The starting design was an antibody Fv modelled against L-ribulose-5-phosphate 3-epimerase from Caudoviricetes. It sat across a patch of helices and a connecting loop, with the heavy chain gathered around a target arginine and the light chain covering a nearby asparagine and tyrosine. All structures and binding outcomes described here were predicted by computer, and none was measured.

Target: MEIKEFIFINKSKINARLENALNSLDFHYNVNDVYKINKSHFRTIRNVGNYTIDLFFKLREEMPKEKTDSVVDYVVNQFKERSKRGIEKYGTTLQENNTDDFLQHFKEELMDAILYIQKLQSMKK

Starting design: VH: QVQLVQSGAEVKKPGASVKVSCKASGYTFTSYIINWVRQAPGQGLEWMGLIAPNLGIGNYAQKLQGRVTMTTDTSTSTAYMELRSLRSDDTAVYYCAREDDLSFFEYWGQGTLVTVSS VL: DIQMTQSPSSLSASVGDRVTITCKASQNIYKYLGWYQQKPGKAPKRLIYSASTLSSGVPSRFSGSGSGTEFTLTISNLQPEDFATYYCQQIFGYPFTFGQGTKLEIK

Predicted structure:
């Protein structure tokens, strides 16, 4: 996404200091893609402090994601929720748990995955 | 372990220059900003400026513009601060400090005493 | 420049006491504030960042609070190793300014 497009989309949330900083980055660093901007680019601009830098990265993170596979997004969120529930239930992360049989656990996860696939296929007559 | 190890104490005459080194270890040197802070005897802390090692570009406190240069050598993971045209009120302990991901100064060098006297 | 004003400049307290140190910013700095401890001949050590988040390895008797223009460092159940000078620092904008310091002395 180009800097000018980003500024236009976020016009109601962006302040003049951030807008001026973004417009100057193309001139000084030949950086026009907002996803290639890093904190160091801003650090060299005298009047751009941490509030303005954090505002940029917040707004960039809040941008609508490019078209993505909604099935992939759903699965990613399921992994996050599964990790959260595991921490709540067992008081530990997978990294820290050395008492479970991980080979059996992995087998069980694969079996569940196959069952979900079969269910989805059965719904597609 | 993150460590910042600074060069030893220096005694200089007014009008001379000093260059303090800060050798970083335990992390990817080009990924983090180095700030420089000084402290005159019995006084508080004063921010001098910063250097972005990946870009080789600094941002200096306005009162020091024209007298200070901050540089890096990425091959040795070392940051440098040079202060020119020294005056007696430049007598201070000079610190380098590395930012964390939230830009706060997490790791500090041990300090370098620079004494400016005739 | 954003001025950071600490109070008190010094105080005396006993082991086991609870003390508070305040830091006032000349403008809104949101939560862009850190607290540092410095002992004689040593570099500053970060205690608190983002106004209230405790740094790793810092005892829980240290706490920070506030936002905007007023901030407080509280030290509960003072220990002998807590007698030092404390600084606040804003990182909202350049130059990154420190408070003048608060010297905490044993009574």

H: and L: mark heavy- and light-chain residues, numbered sequentially along each chain, while target residues carry no prefix. The central arginine, Arg43, formed a salt bridge with H:Glu99 and lay against H:Ile33 and H:Leu50. CDR-H2 reached over Tyr29, Ser40, His41 and Thr44, while CDR-L1 and CDR-L3 met Asn50 and Tyr51. Each round made one change to the parent sequence, the best design up to that point.

## Round 1: H:S103T

H:Ser103 in CDR-H3 hydrogen-bonded to Lys39, Arg43 and Asn50. Replacing it with threonine was predicted to be deleterious, and serine stayed. The variant could not be placed reliably on the target, so crowding by the added methyl group is only a guess at the cause.

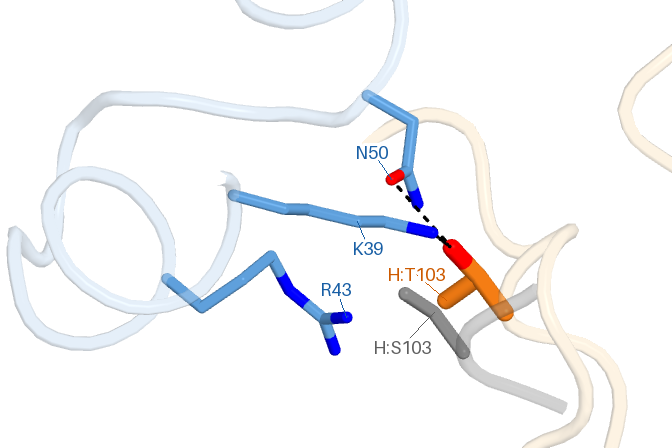
H:S103T beside Lys39, Arg43 and Asn50, with the old side chain in gray, the new one in orange and target residues in blue. Here and below, any dashes link polar atoms that lie close in one sampled model; a bond that most other predictions lack is treated as absent in the text.

## Round 2: L:F92Q

This change put glutamine in place of L:Phe92, a CDR-L3 residue that rested against Tyr51 and shared a backbone-to-backbone hydrogen bond with Asn50. Computed binding went up, and the variant became the parent sequence.

Glutamine kept the backbone bond, touched Gly49 and hydrogen-bonded to the backbone of Tyr51. Nearby, L:Tyr32 and L:Tyr94 gained bonds to the target's backbone and L:Phe96 met Arg43, although some contacts were lost, including the bond from H:Ser103 to Asn50. An amide probably suited this spot because it could pair with exposed backbone, which a phenyl ring could only cover.

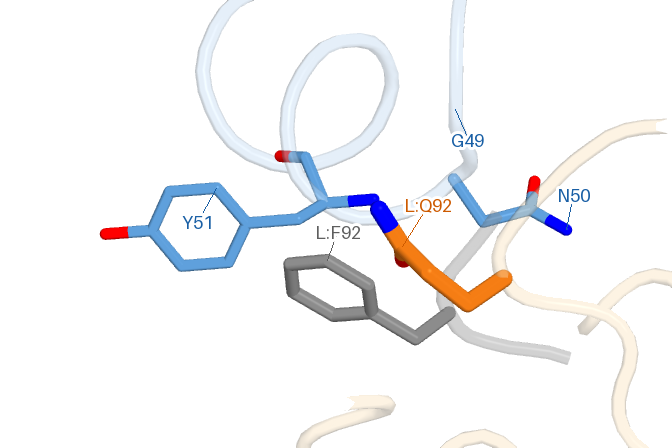
L:F92Q with target residues Gly49, Asn50 and Tyr51.

## Round 3: L:Y30Q

L:Tyr30 in CDR-L1 also leaned on Tyr51. With glutamine here, the design underperformed in silico and was set aside. The new side chain still touched Tyr51, but among several shifts, L:Gln92 lost its bond to that residue's backbone. An aromatic ring likely gave Tyr51 a better surface to rest on.

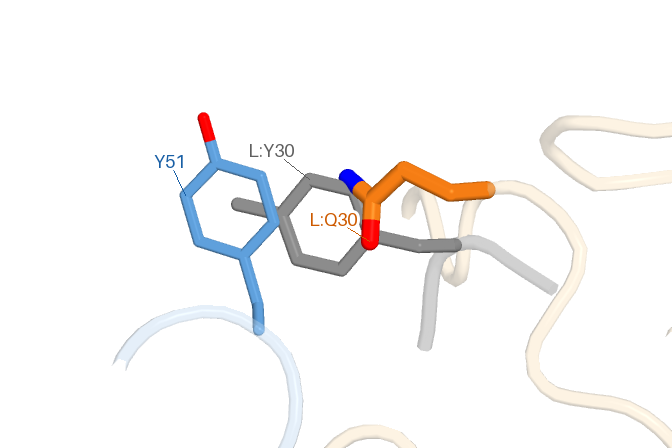
L:Y30Q next to the target's Tyr51.

## Round 4: H:I57K

In CDR-H2, H:Ile57 lay against Tyr29 and Thr44. A change to lysine was predicted to be beneficial and was carried forward. Lysine touched the same residues, so the contacts did not explain the gain. Its long carbon chain may have preserved the packing while offering a charged tip to the surroundings.

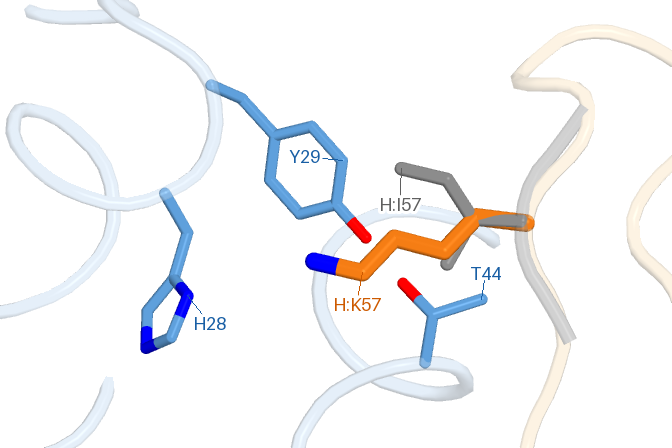
H:I57K with target residues His28, Tyr29 and Thr44.

## Round 5: H:L55I

H:Leu55, in the same loop, contacted Tyr29, Ser40 and His41. Swapping it for isoleucine left computed binding about level, and leucine was retained. Isoleucine stayed on Tyr29 and Ser40 but traded His41 for Thr44, apparently an even exchange.

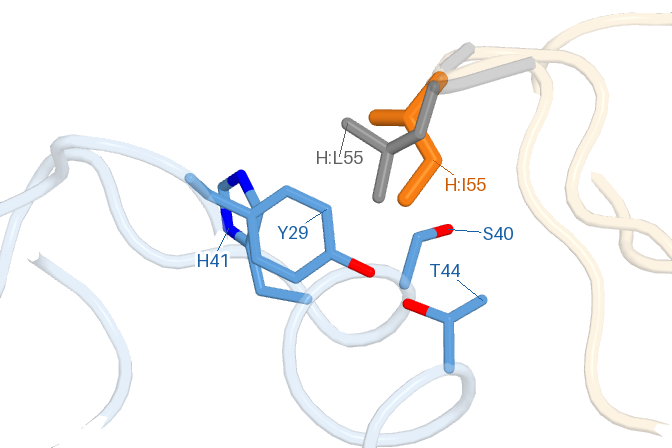
H:L55I among target residues Tyr29, Ser40, His41 and Thr44.

## Round 6: L:Q92F

L:Gln92, bonded to the backbones of Asn50 and Tyr51, was turned back into phenylalanine, this time with H:Lys57 present. The reversal was expected to hurt binding, so glutamine remained. The ring returned to Tyr51 and the Asn50 bond survived, but the bond to the Tyr51 backbone disappeared. This supported the idea that a polar contact was worth more here than aromatic packing.

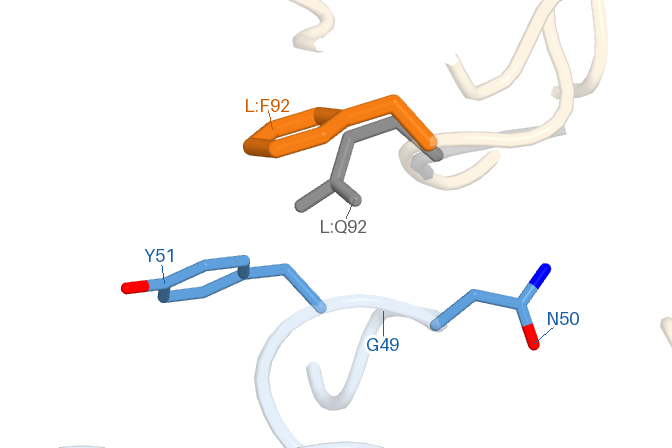
L:Q92F with target residues Gly49, Asn50 and Tyr51.

## Round 7: L:Y32R

Arginine replaced L:Tyr32 of CDR-L1, which lay across Asn50, Tyr51 and Asp54 and hydrogen-bonded to Asp54 and the Asn50 backbone. Computed binding fell sharply, and the change was dropped. No dependable model of the complex emerged. Arginine could in principle have paired with Asp54, but it probably could not reproduce the fit of the flat ring and its hydroxyl.

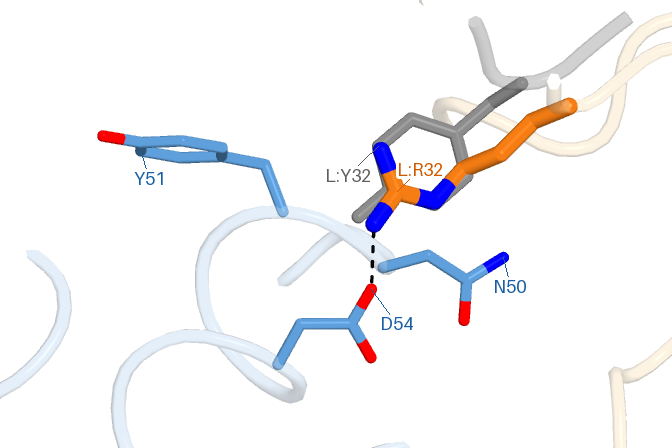
L:Y32R with target residues Asn50, Tyr51 and Asp54.

## Round 8: L:Y94F

L:Tyr94 in CDR-L3 pressed against Arg43 and hydrogen-bonded to both its side chain and its backbone. Removing the hydroxyl was predicted to be neutral, and the parent sequence stood. Phenylalanine still touched Arg43 and met Asn47 through packing and a backbone bond, while H:Asn59 gained a bond to the Ile45 backbone. These additions may have offset the lost bonds to Arg43.

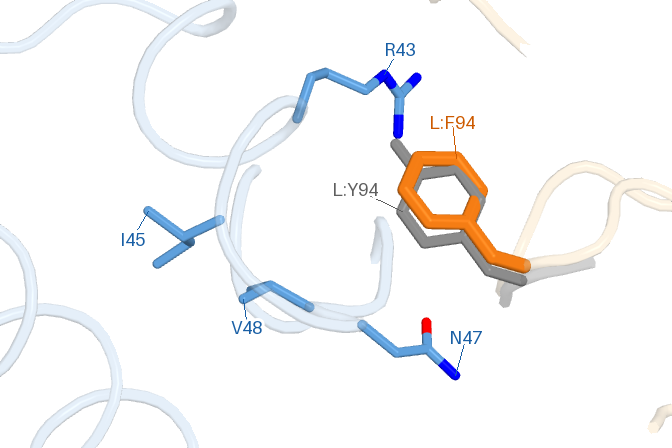
L:Y94F among target residues Arg43, Ile45, Asn47 and Val48.

## Round 9: H:L102A

H:Leu102 in CDR-H3 only grazed Lys39. Trimming it to alanine made little difference in silico, and the change was not kept. Alanine brushed Lys39 just as lightly, suggesting that leucine's bulk had added little to the interface.

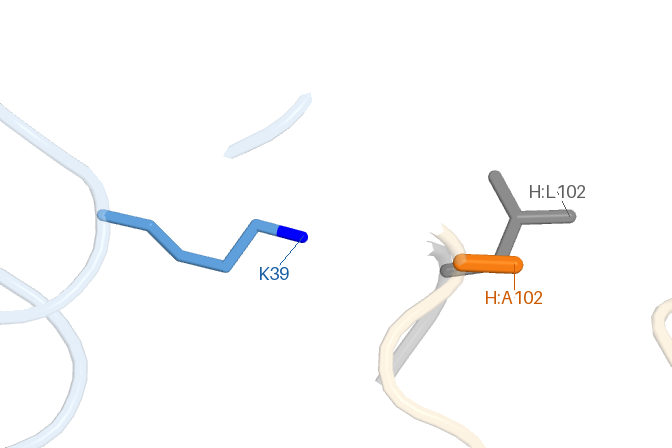
H:L102A near the target's Lys39.

## Round 10: L:Y32N

This round put asparagine in place of L:Tyr32, whose ring spanned Asn50, Tyr51 and Asp54. The variant underperformed the parent sequence in silico and was discarded. Asparagine touched and hydrogen-bonded to Asn50 but no longer reached Tyr51 or Asp54, and the backbone of L:Ile91 lost its bond to Asn50. Together with the arginine result, this suggested that polar groups alone could not replace tyrosine's shape.

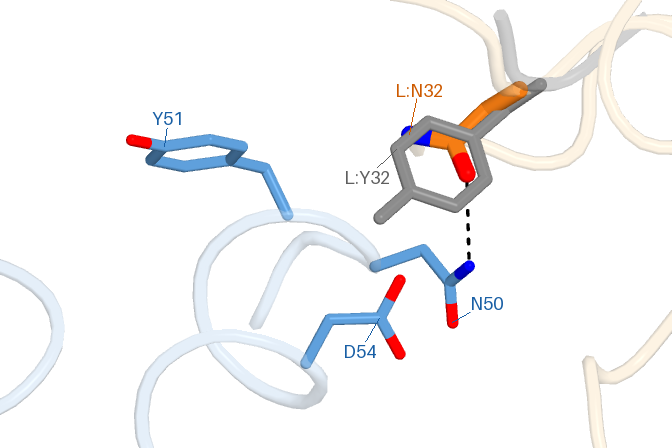
L:Y32N with target residues Asn50, Tyr51 and Asp54.

## Round 11: H:K57R

H:Lys57, lying along Tyr29 and Thr44, was exchanged for arginine. The change was expected neither to help nor to hurt, so lysine stayed. Arginine kept both contacts and added a hydrogen bond to Tyr29 without evident benefit. What the two shared, length and positive charge, may have mattered more.

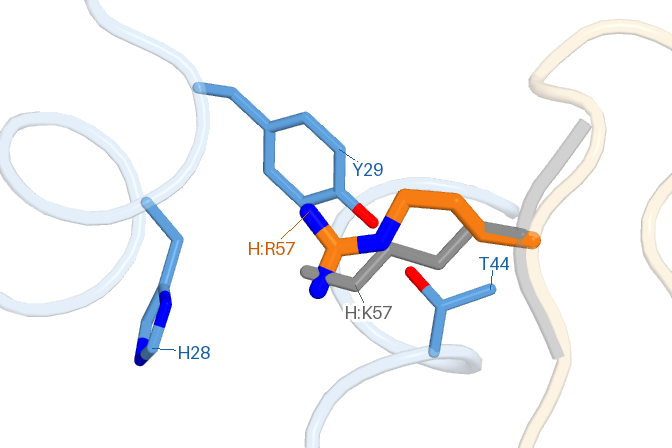
H:K57R with target residues His28, Tyr29 and Thr44.

## Round 12: L:Y30F

L:Tyr30, still resting on Tyr51, became phenylalanine. Computed binding held roughly steady, and tyrosine was kept. Phenylalanine made the same contact. Set beside the glutamine result, this pointed to the ring as the useful part and the hydroxyl as dispensable.

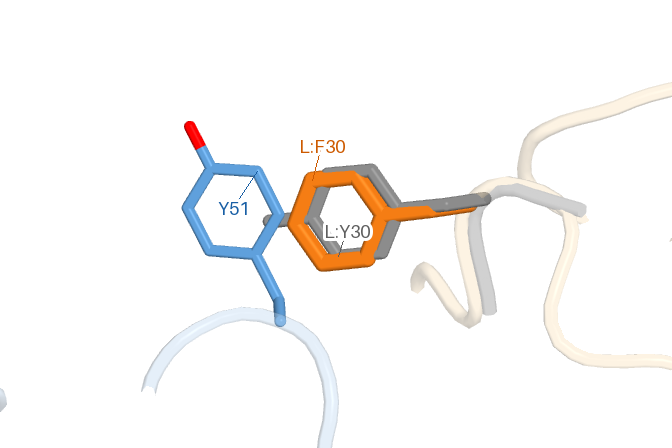
L:Y30F next to the target's Tyr51.

## Round 13: L:Y94Q

Glutamine was tried in place of L:Tyr94, which engaged Arg43 through both packing and hydrogen bonding. This variant outperformed the parent sequence in silico and replaced it.

Glutamine kept only the bond to the Arg43 backbone, but H:Leu50 regained contact with Arg43 and H:Asn59 settled against Thr44. A slimmer side chain may have let the heavy chain close in while preserving that bond. Phenylalanine, by contrast, had kept the bulk and lost the bond.

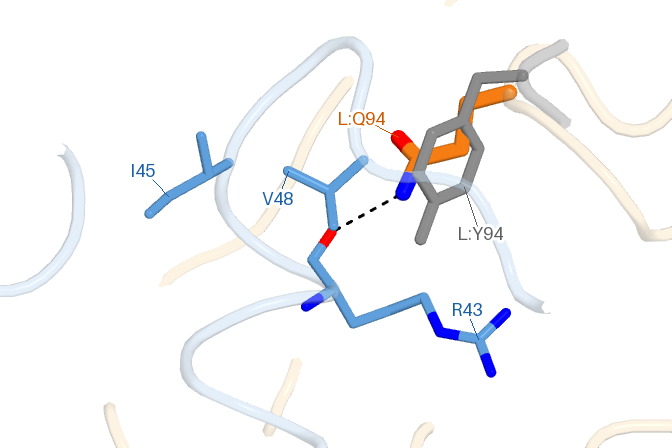
L:Y94Q with target residues Arg43, Ile45 and Val48.

## Round 14: L:I91V

L:Ile91 in CDR-L3 hydrogen-bonded to Asn50 through its own backbone. Shortening it to valine was predicted to be neutral, and isoleucine remained. The bond persisted, while H:Ile33 picked up Ser40 and H:Ser103 bonded to Asn50. A backbone contact would plausibly tolerate so small a difference in the side chain.

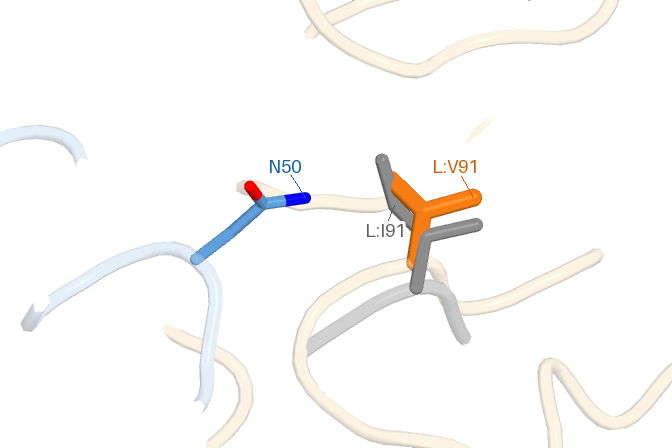
L:I91V beside the target's Asn50.

## Round 15: L:K31S

L:Lys31 in CDR-L1 had no consistent contact with the target. With serine there, the design performed about the same in silico and was not adopted. Serine found no lasting partner either, which probably explains the indifference, although neighbouring L:Tyr32 regained a bond to the Asn50 backbone.

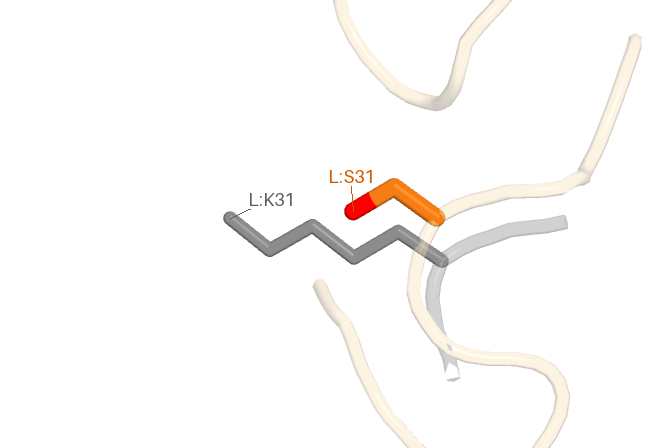
L:K31S, with no target residue close enough to be drawn.

## What the predictions favored

The best design came from round 13 and carried H:I57K, L:F92Q and L:Y94Q. It far outperformed the starting design in silico, though its interface was predicted with only moderate confidence.

Final design: VH: QVQLVQSGAEVKKPGASVKVSCKASGYTFTSYIINWVRQAPGQGLEWMGLIAPNLGKGNYAQKLQGRVTMTTDTSTSTAYMELRSLRSDDTAVYYCAREDDLSFFEYWGQGTLVTVSS VL: DIQMTQSPSSLSASVGDRVTITCKASQNIYKYLGWYQQKPGKAPKRLIYSASTLSSGVPSRFSGSGSGTEFTLTISNLQPEDFATYYCQQIQGQPFTFGQGTKLEIK

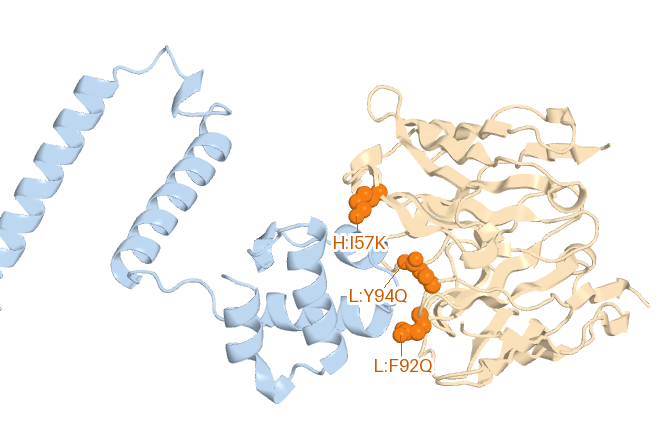
The final complex, with the target in pale blue, the binder in pale orange and side chains that differ from the start as orange spheres.

The predictions favored a binder that surrounded Arg43 and held the stretch from Gly49 to Asp54. At Arg43, that meant the acidic H:Glu99, which was never varied, a small hydroxyl side chain at H:103 and glutamine at L:94. Along the second stretch, it meant glutamine at L:92 to reach the backbone, an aromatic ring at L:30 against Tyr51, and tyrosine at L:32 to extend to Asp54. Beside Tyr29 and Thr44, a long, positively charged side chain was preferred at H:57.

The substitutions tried at H:55, H:102, L:31 and L:91 were tolerated but brought no predicted gain. The choices to avoid, by these predictions, were threonine at H:103, phenylalanine at L:92, glutamine at L:30, and asparagine or especially arginine at L:32.